The target is the crossover junction endodeoxyribonuclease RuvC from Bacteria division WOR-3.

Target sequence: MPTSISRTRCSKSSARPEPEPIQGRILGIDPGLSATGFGIIDPDGVIVAQGVITTSPQDTIATRLLVLNQTISRIIHRYQPVCCAIETLFFKGGGARSVILSAQSRGAILTALAKNRIPVYELTPATIKLAVTGSGRASKSQLNYMIRKLLRTNGRLPEHAADALAVAWCLKSRLGR

Starting minibinder sequence: MKYYLEVNGDRIVFKRTARAERLFKKFKAAGASDVILFFDYESDEEPDDEEDVTEKHRRLLKKYGRKRVA

Predicted complex (target, then binder):
Amino acid sequence: MPTSISRTRCSKSSARPEPEPIQGRILGIDPGLSATGFGIIDPDGVIVAQGVITTSPQDTIATRLLVLNQTISRIIHRYQPVCCAIETLFFKGGGARSVILSAQSRGAILTALAKNRIPVYELTPATIKLAVTGSGRASKSQLNYMIRKLLRTNGRLPEHAADALAVAWCLKSRLGR
Amino acid sequence: MKYYLEVNGDRIVFKRTARAERLFKKFKAAGASDVILFFDYESDEEPDDEEDVTEKHRRLLKKYGRKRVA
């Protein structure tokens, strides 16, 4: 059944474009083996949920990745997002092992998203910062400050969850107006 | 608006984040896998009272903490 795979946005011709993206909740994810942040906003930018997933360092890496995979699936089932935003993996200090573990965690999460048929959009750090703060060079603290203002939240918001919400916000801005 | 601690899908509902964070650390220290601390802005679920929190904490720690020697 190949017809569903042709969800190409704007194929060559603009005469018969794909319909506007379906409005729904956006899941943002900040991957990490020790701590993965998630955040969900609705189409109006109202926060629905946010939190942090942890795995036990007493478990093998395979088990920890399985936990991440299964937990993301449960979050998808509970909140029914229509798409997911994830920050692009890129090489930035911290060494090769840190990058490898991040890539493995990301792989487990991407697999869960694919199993649940959730489209995934990758966003660069600069793009996220620009969307949230107006400056692609914003500091991490400026990013976290602005996302709290945009989402109108003063409650407890762990750093990983704030980062995840920022990614979701960025995607919302790109998909609609 | 509620704070949740979930351990392998079983949950405790809190009205205050400090208590949730404290128990979160206890489950992590006990080696429990699949521990989630999260905040649901849509939830109007009643928080567990102190008795329920205590009982759920004991039950979940026994079920999902590291092994007890038989």

All structures and binding effects described here are computed predictions, not experimental measurements.

## Variant 1: F24Q and L37N

In the binder, F24 on helix 1 rested against target T54, and L37 on strand 3 shared a backbone hydrogen bond with target V52. Introducing F24Q and L37N lowered the predicted affinity, so the starting design remained the running best.

N37 kept the backbone bond, but Q24 found no lasting partner. Losing the aromatic cover over T54 may have mattered, as may placing asparagine, a poor strand former, in strand 3.

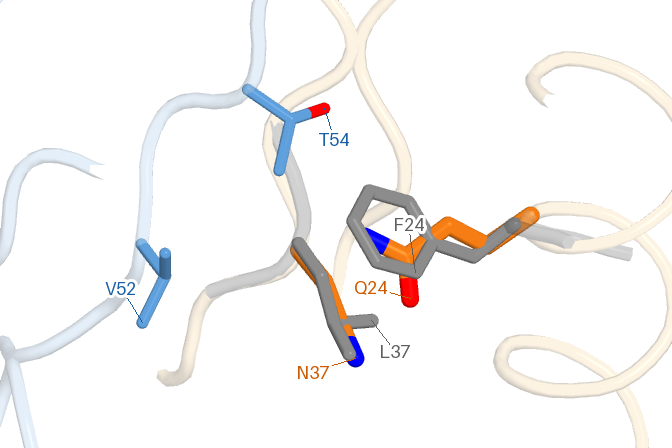
F24Q and L37N near target V52 and T54, with old side chains in gray, new ones in orange and target residues in blue. The close-ups each come from a single predicted structure, whose polar contacts are dashed; a bond that most other predictions lack is treated as absent in the text.

## Variant 2: A32L and D40S

The binder's loop residue A32 grazed target S56, while D40 on strand 3 lay against target Y79 and hydrogen-bonded to it. Modelling A32L with D40S suggested much poorer binding, and both were dropped.

The variant could not be placed reliably on the target. Serine may have been too short to reach Y79, or leucine too bulky for the loop.

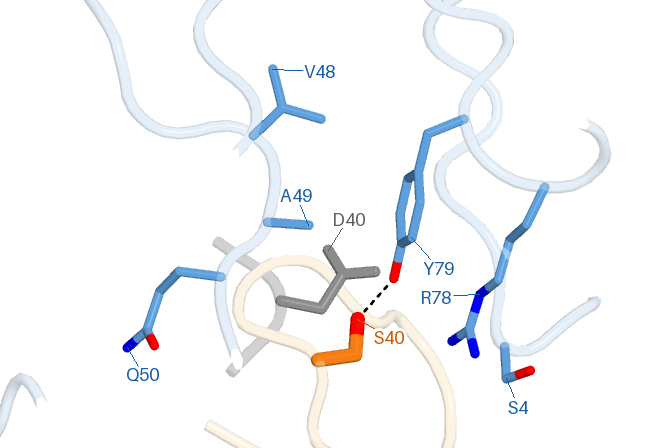
D40S near target R78 and Y79.

## Variant 3: E42Q

Binder E42, in the loop after strand 3, formed a salt bridge with target R25 and touched target V48. In terms of predicted binding, E42Q made the binder superior to the running best, and it was carried forward.

Q42 stayed against V48 and traded the salt bridge for a hydrogen bond to the backbone of target I47, which an amide can donate and a carboxylate cannot. Elsewhere, binder Y4 engaged target R78 and binder K28 hydrogen-bonded to target T54, while binder F24, S33 and V35 lost contacts. The gain may therefore have reflected a wider adjustment of the pose.

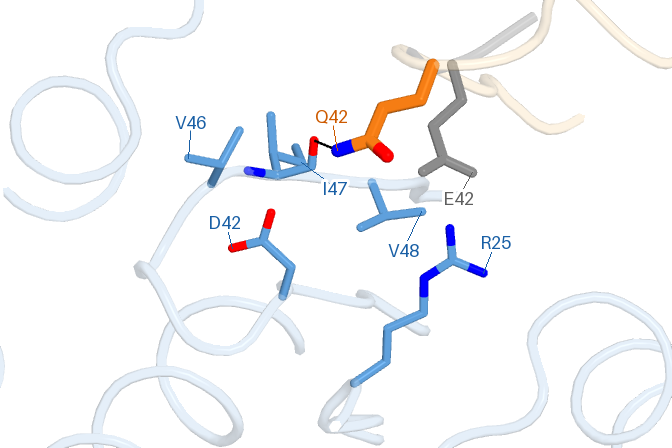
E42Q near target R25, I47 and V48.

## Variant 4: F39Y

Binder F39 on strand 3 paired its backbone with target Q50 and laid its ring against target Q50 and R156. In the modelled complex, the F39Y variant bound about as favorably as the running best, and it was not kept.

Y39 made the same contacts, so its hydroxyl apparently added little. Farther away, binder S33 regained a hydrogen bond to target D59, and binder K28 lost its bond to target T54.

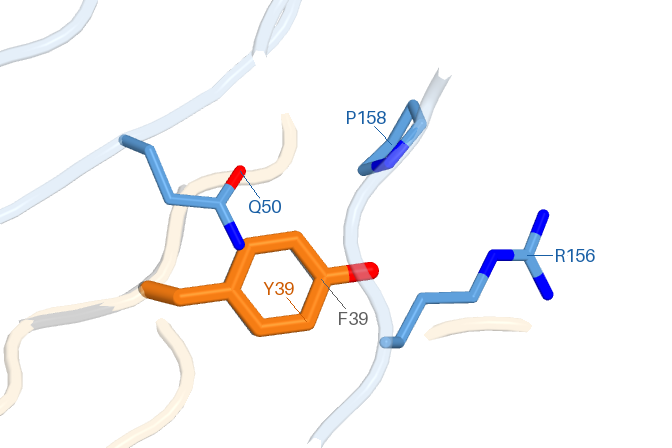
F39Y beside target Q50, R156 and P158.

## Variant 5: F39M and D40Y

Binder F39 lay against target Q50 and R156, and D40 now had a salt bridge with target R78 as well as its contacts with target Y79. The F39M and D40Y variant showed greatly reduced binding in the prediction and was set aside.

No dependable arrangement of the complex emerged. Methionine lacks the flat ring, and tyrosine swaps a compact charge for bulk, so either could have disturbed this end of the strand.

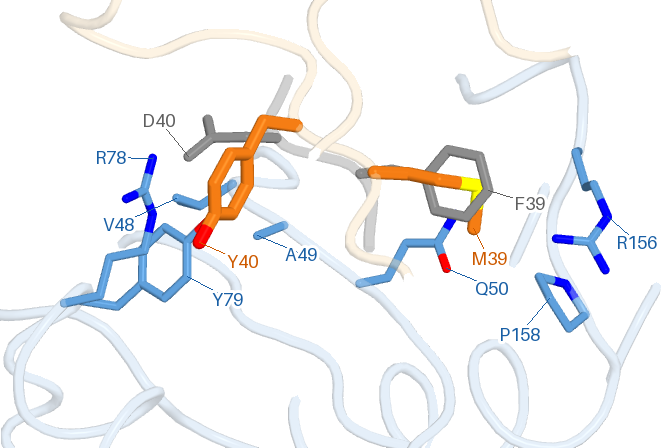
F39M and D40Y, laid onto the earlier design's pose, near target Q50, R78, Y79 and R156.

## Variant 6: D34L and F39Y

Binder D34, early in strand 3, touched target V67 and formed a salt bridge with target R74, while F39 sat against target Q50 and R156. I'd call D34L with F39Y a predicted winner for binding, and the pair joined E42Q in the running best.

L34 kept the V67 contact without the salt bridge, and Y39 behaved as before. Because F39Y alone had been neutral, D34L probably supplied the gain, a hydrocarbon side chain being a better neighbor for valine than a carboxylate. Binder F24 and K28 also settled against target T54, and binder S33 paired its backbone with target S56, although Q42 lost its bond to target I47.

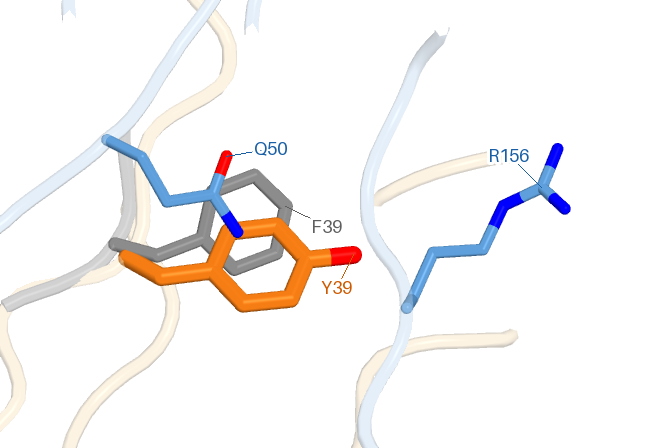
F39Y beside target Q50 and R156.

## Variant 7: L34Q and D40H

Binder L34 leaned on target V67, and D40 engaged target R78 and Y79. Introducing L34Q and D40H sharply lowered the expected affinity, and neither was retained.

Q34 still touched V67 and added a hydrogen bond to target R74. H40 kept the Y79 contacts but not the salt bridge with R78, and the backbone bond between binder L37 and target V52 disappeared. The lost charge, weaker strand pairing and renewed polarity beside V67 could all have contributed.

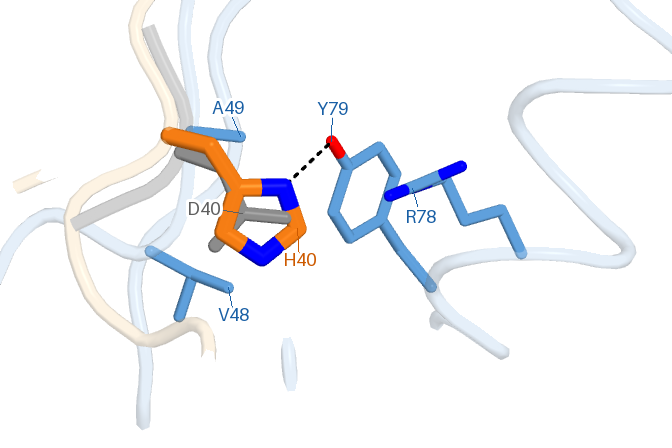
D40H near target R78 and Y79.

## Variant 8: E21Q, A32Q and V35F

Binder E21 on helix 1 formed a salt bridge with target R156, A32 brushed target S56, and V35 on strand 3 hydrogen-bonded through its backbone to target T54. Evaluating E21Q, A32Q and V35F together suggested far poorer computed binding, leaving the running best unchanged.

Q21 let go of R156, and Q32 still only skimmed S56. F35 lost the T54 bonds and instead lay among target F38, I53, T71 and I75, while binder S33 lost its pairing with S56. The strand had probably shifted, and the new hydrophobic contacts did not appear to make up for the losses.

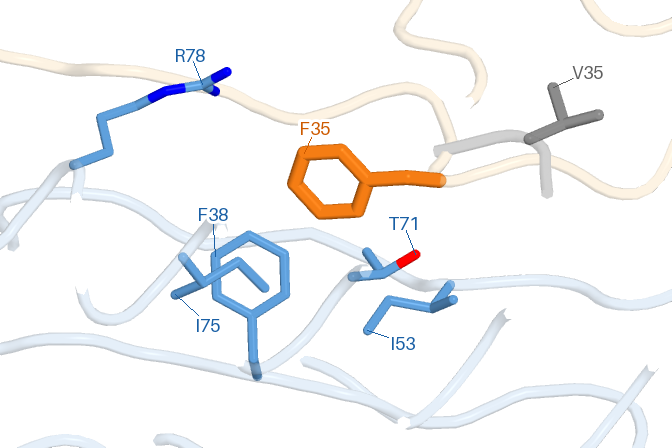
V35F, with the old binder laid onto the new pose, near target F38, I53, T71 and I75.

## Variant 9: A30Y, V35H and Y39W

Binder A30 on helix 1 lay just within reach of target Q58, V35 paired with target T54, and Y39 contacted target Q50 and R156. For predicted binding to the target, A30Y, V35H and Y39W made the binder far inferior to the running best, and they were discarded.

The predicted placement was too uncertain to read contacts from. Every substitution enlarged a side chain, so crowding was a plausible cause.

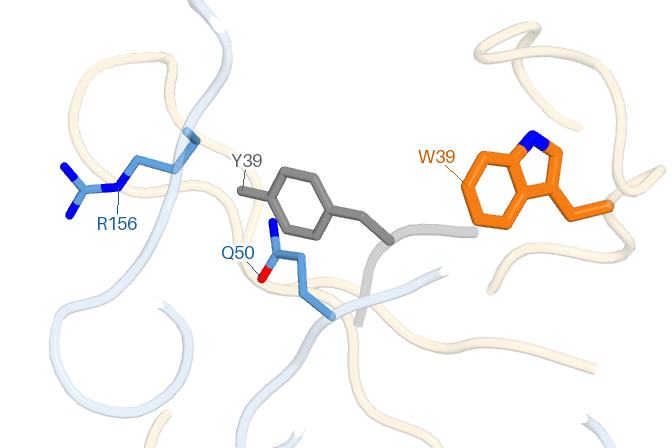
Y39W, laid onto the earlier design's pose, near target Q50 and R156.

## Variant 10: K28Q, G31L and R66K

Binder K28 rested on target T54, and the loop residue G31 lightly touched target S56 and Q58. Binder R66, in a later loop, hydrogen-bonded to S56 and formed a salt bridge with target D59. In the computed complex, the K28Q, G31L and R66K variant bound much less favorably than the running best, and it was rejected.

It adopted no trustworthy binding position. The loop may have needed glycine's flexibility, or lysine may have failed to span S56 and D59 as arginine did.

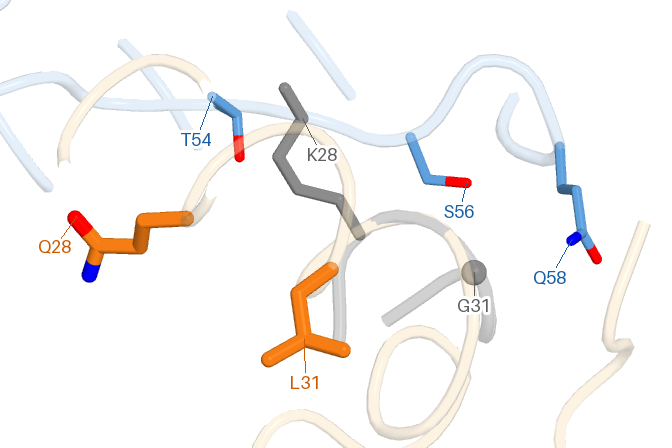
K28Q and G31L, laid onto the earlier design's pose, near target T54, S56 and Q58.

## Variant 11: V35A, Y41Q and Q42R

Binder V35 paired with target T54. Y41, just past strand 3, covered target I47 through Q50, with a backbone bond to V48 and a hydrogen bond to Q50. Binder Q42 touched V48 and now hydrogen-bonded to target R25. The V35A, Y41Q and Q42R variant showed a steep drop in predicted binding and was not pursued.

A35 preserved the T54 bonds, but Q41 held on only to V48, and R42 brought a positive charge close to R25. Lost aromatic coverage and charge repulsion were the likeliest causes.

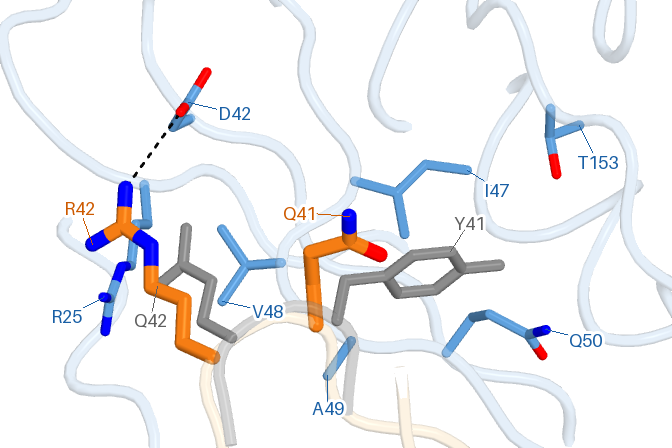
Y41Q and Q42R near target R25, I47, V48, A49 and Q50.

## Variant 12: L34F and Y41R

Binder L34 touched target V67, and Y41 spread across target I47 through Q50. I'd call L34F with Y41R a heavy loser for predicted binding, so the running best stood.

F34 reached target T63 as well as V67, but R41 retained only the V48 contacts. Binder Y39 also came away from target R156, and binder F38 from target R78. A flexible, charged side chain probably substituted poorly for the broad ring at position 41.

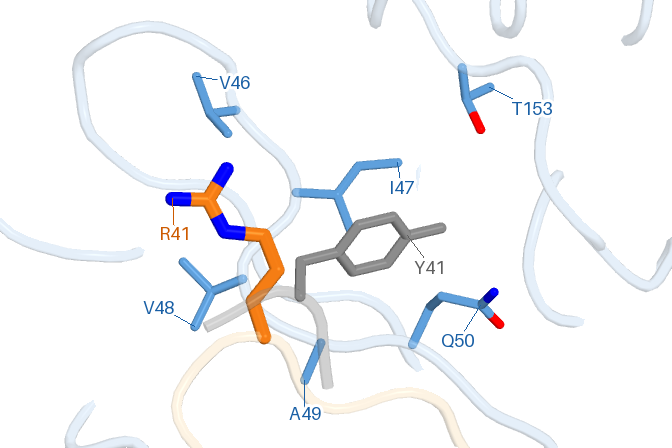
Y41R near target I47, V48, A49 and Q50.

## Variant 13: F24L and Y41F

Binder F24 lay against target T54, while Y41 both covered target I47 through Q50 and hydrogen-bonded to Q50. Introducing F24L and Y41F greatly lowered the modelled affinity, and both were left behind.

L24, like Q24 earlier, made no persistent target contact. F41 kept most of tyrosine's footprint but lost A49 and the hydrogen bond to Q50. The ring at 24, the hydroxyl at 41 or both may have mattered, though these modest changes hardly explained so large a drop.

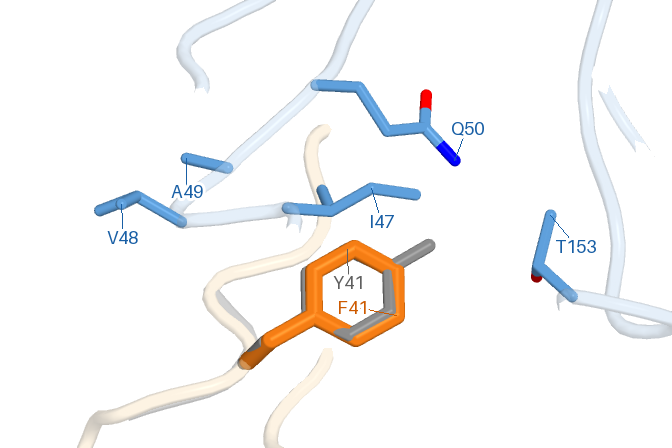
Y41F near target I47, V48, A49 and Q50.

## Variant 14: V35Q, F38N and D40Y

Along binder strand 3, V35 paired with target T54, F38 lay against the target's own F38 and R78, and D40 engaged target R78 and Y79. Assessing V35Q, F38N and D40Y pointed to much weaker predicted binding, and none was adopted.

The variant had no well-defined position on the target. Removing a hydrophobic ring and a charged anchor from the same strand may have undermined the interface, but their effects could not be separated.

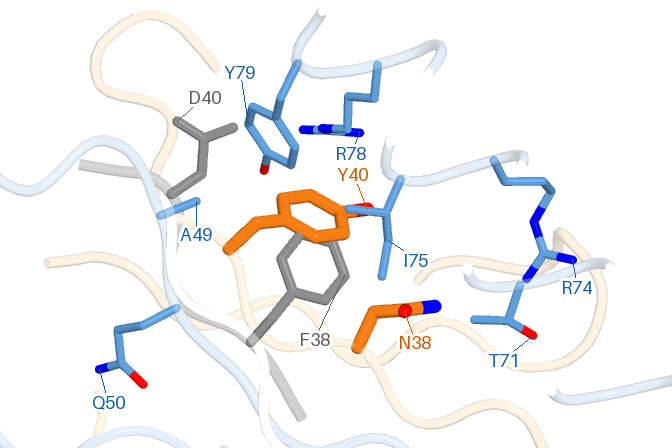
F38N and D40Y, laid onto the earlier design's pose, near target I75, R78 and Y79.

## Variant 15: E6D, R22E and Q42E

Binder E6 on strand 1 formed a salt bridge with target R74, R22 on helix 1 had no regular target contact, and Q42 met target R25 and V48. In terms of expected binding, E6D, R22E and Q42E made the binder superior to the running best, and all were kept.

D6 maintained the R74 salt bridge, E22 stayed clear of the target, and E42 restored the original salt bridge with R25. Binder L34 also reached target T71. A more negative binder may have suited this arginine-rich surface. Since E42Q had helped earlier, however, either the preference at 42 depended on context or the other substitutions supplied the gain.

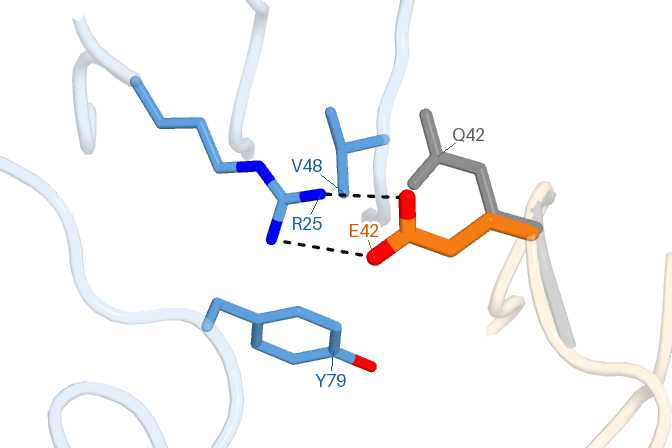
Q42E near target R25, V48 and Y79.

## What the target favors

Variant 15 was the best design overall, with a confidently modelled interface and far better predicted binding than the start. Its net substitutions were E6D, R22E, D34L and F39Y.

Final sequence: MKYYLDVNGDRIVFKRTARAEELFKKFKAAGASLVILFYDYESDEEPDDEEDVTEKHRRLLKKYGRKRVA

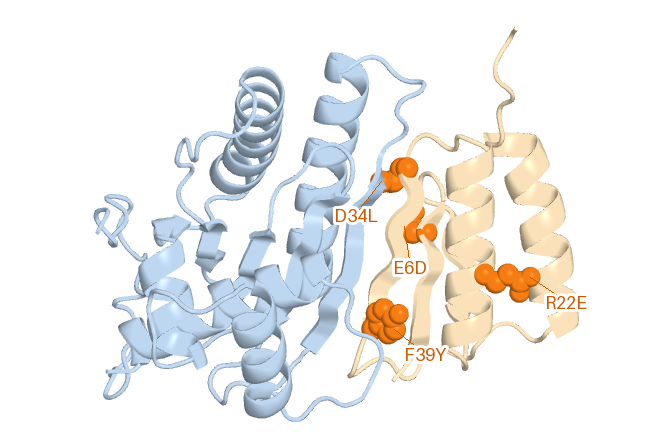
The final complex, with the target in pale blue, the binder in pale orange and side chains that differ from the start as orange spheres.

The predictions favored a binder strand paired along the target's strand, with the backbones of binder V35, L37, Y39 and Y41 bonded to target T54, V52, Q50 and V48. Around this pairing, they favored leucine at binder 34 against target V67 and T71, phenylalanine or tyrosine at 39, and tyrosine at 41 over target I47 through Q50. The binder's hydrophobic F24, I36 and F38 completed the packing.

Acidic side chains at binder 6, 21, 40 and 42 matched target R74, R156, R78 and R25, respectively, although glutamine also served at 42. Binder R66 complemented target D59.

The predictions argued against replacing binder F24, D40 or Y41, adding bulk at positions 30 to 32 or 35, and placing a positive charge beside target R25. Each of these was tried only alongside other substitutions, so the individual cautions remain inferences.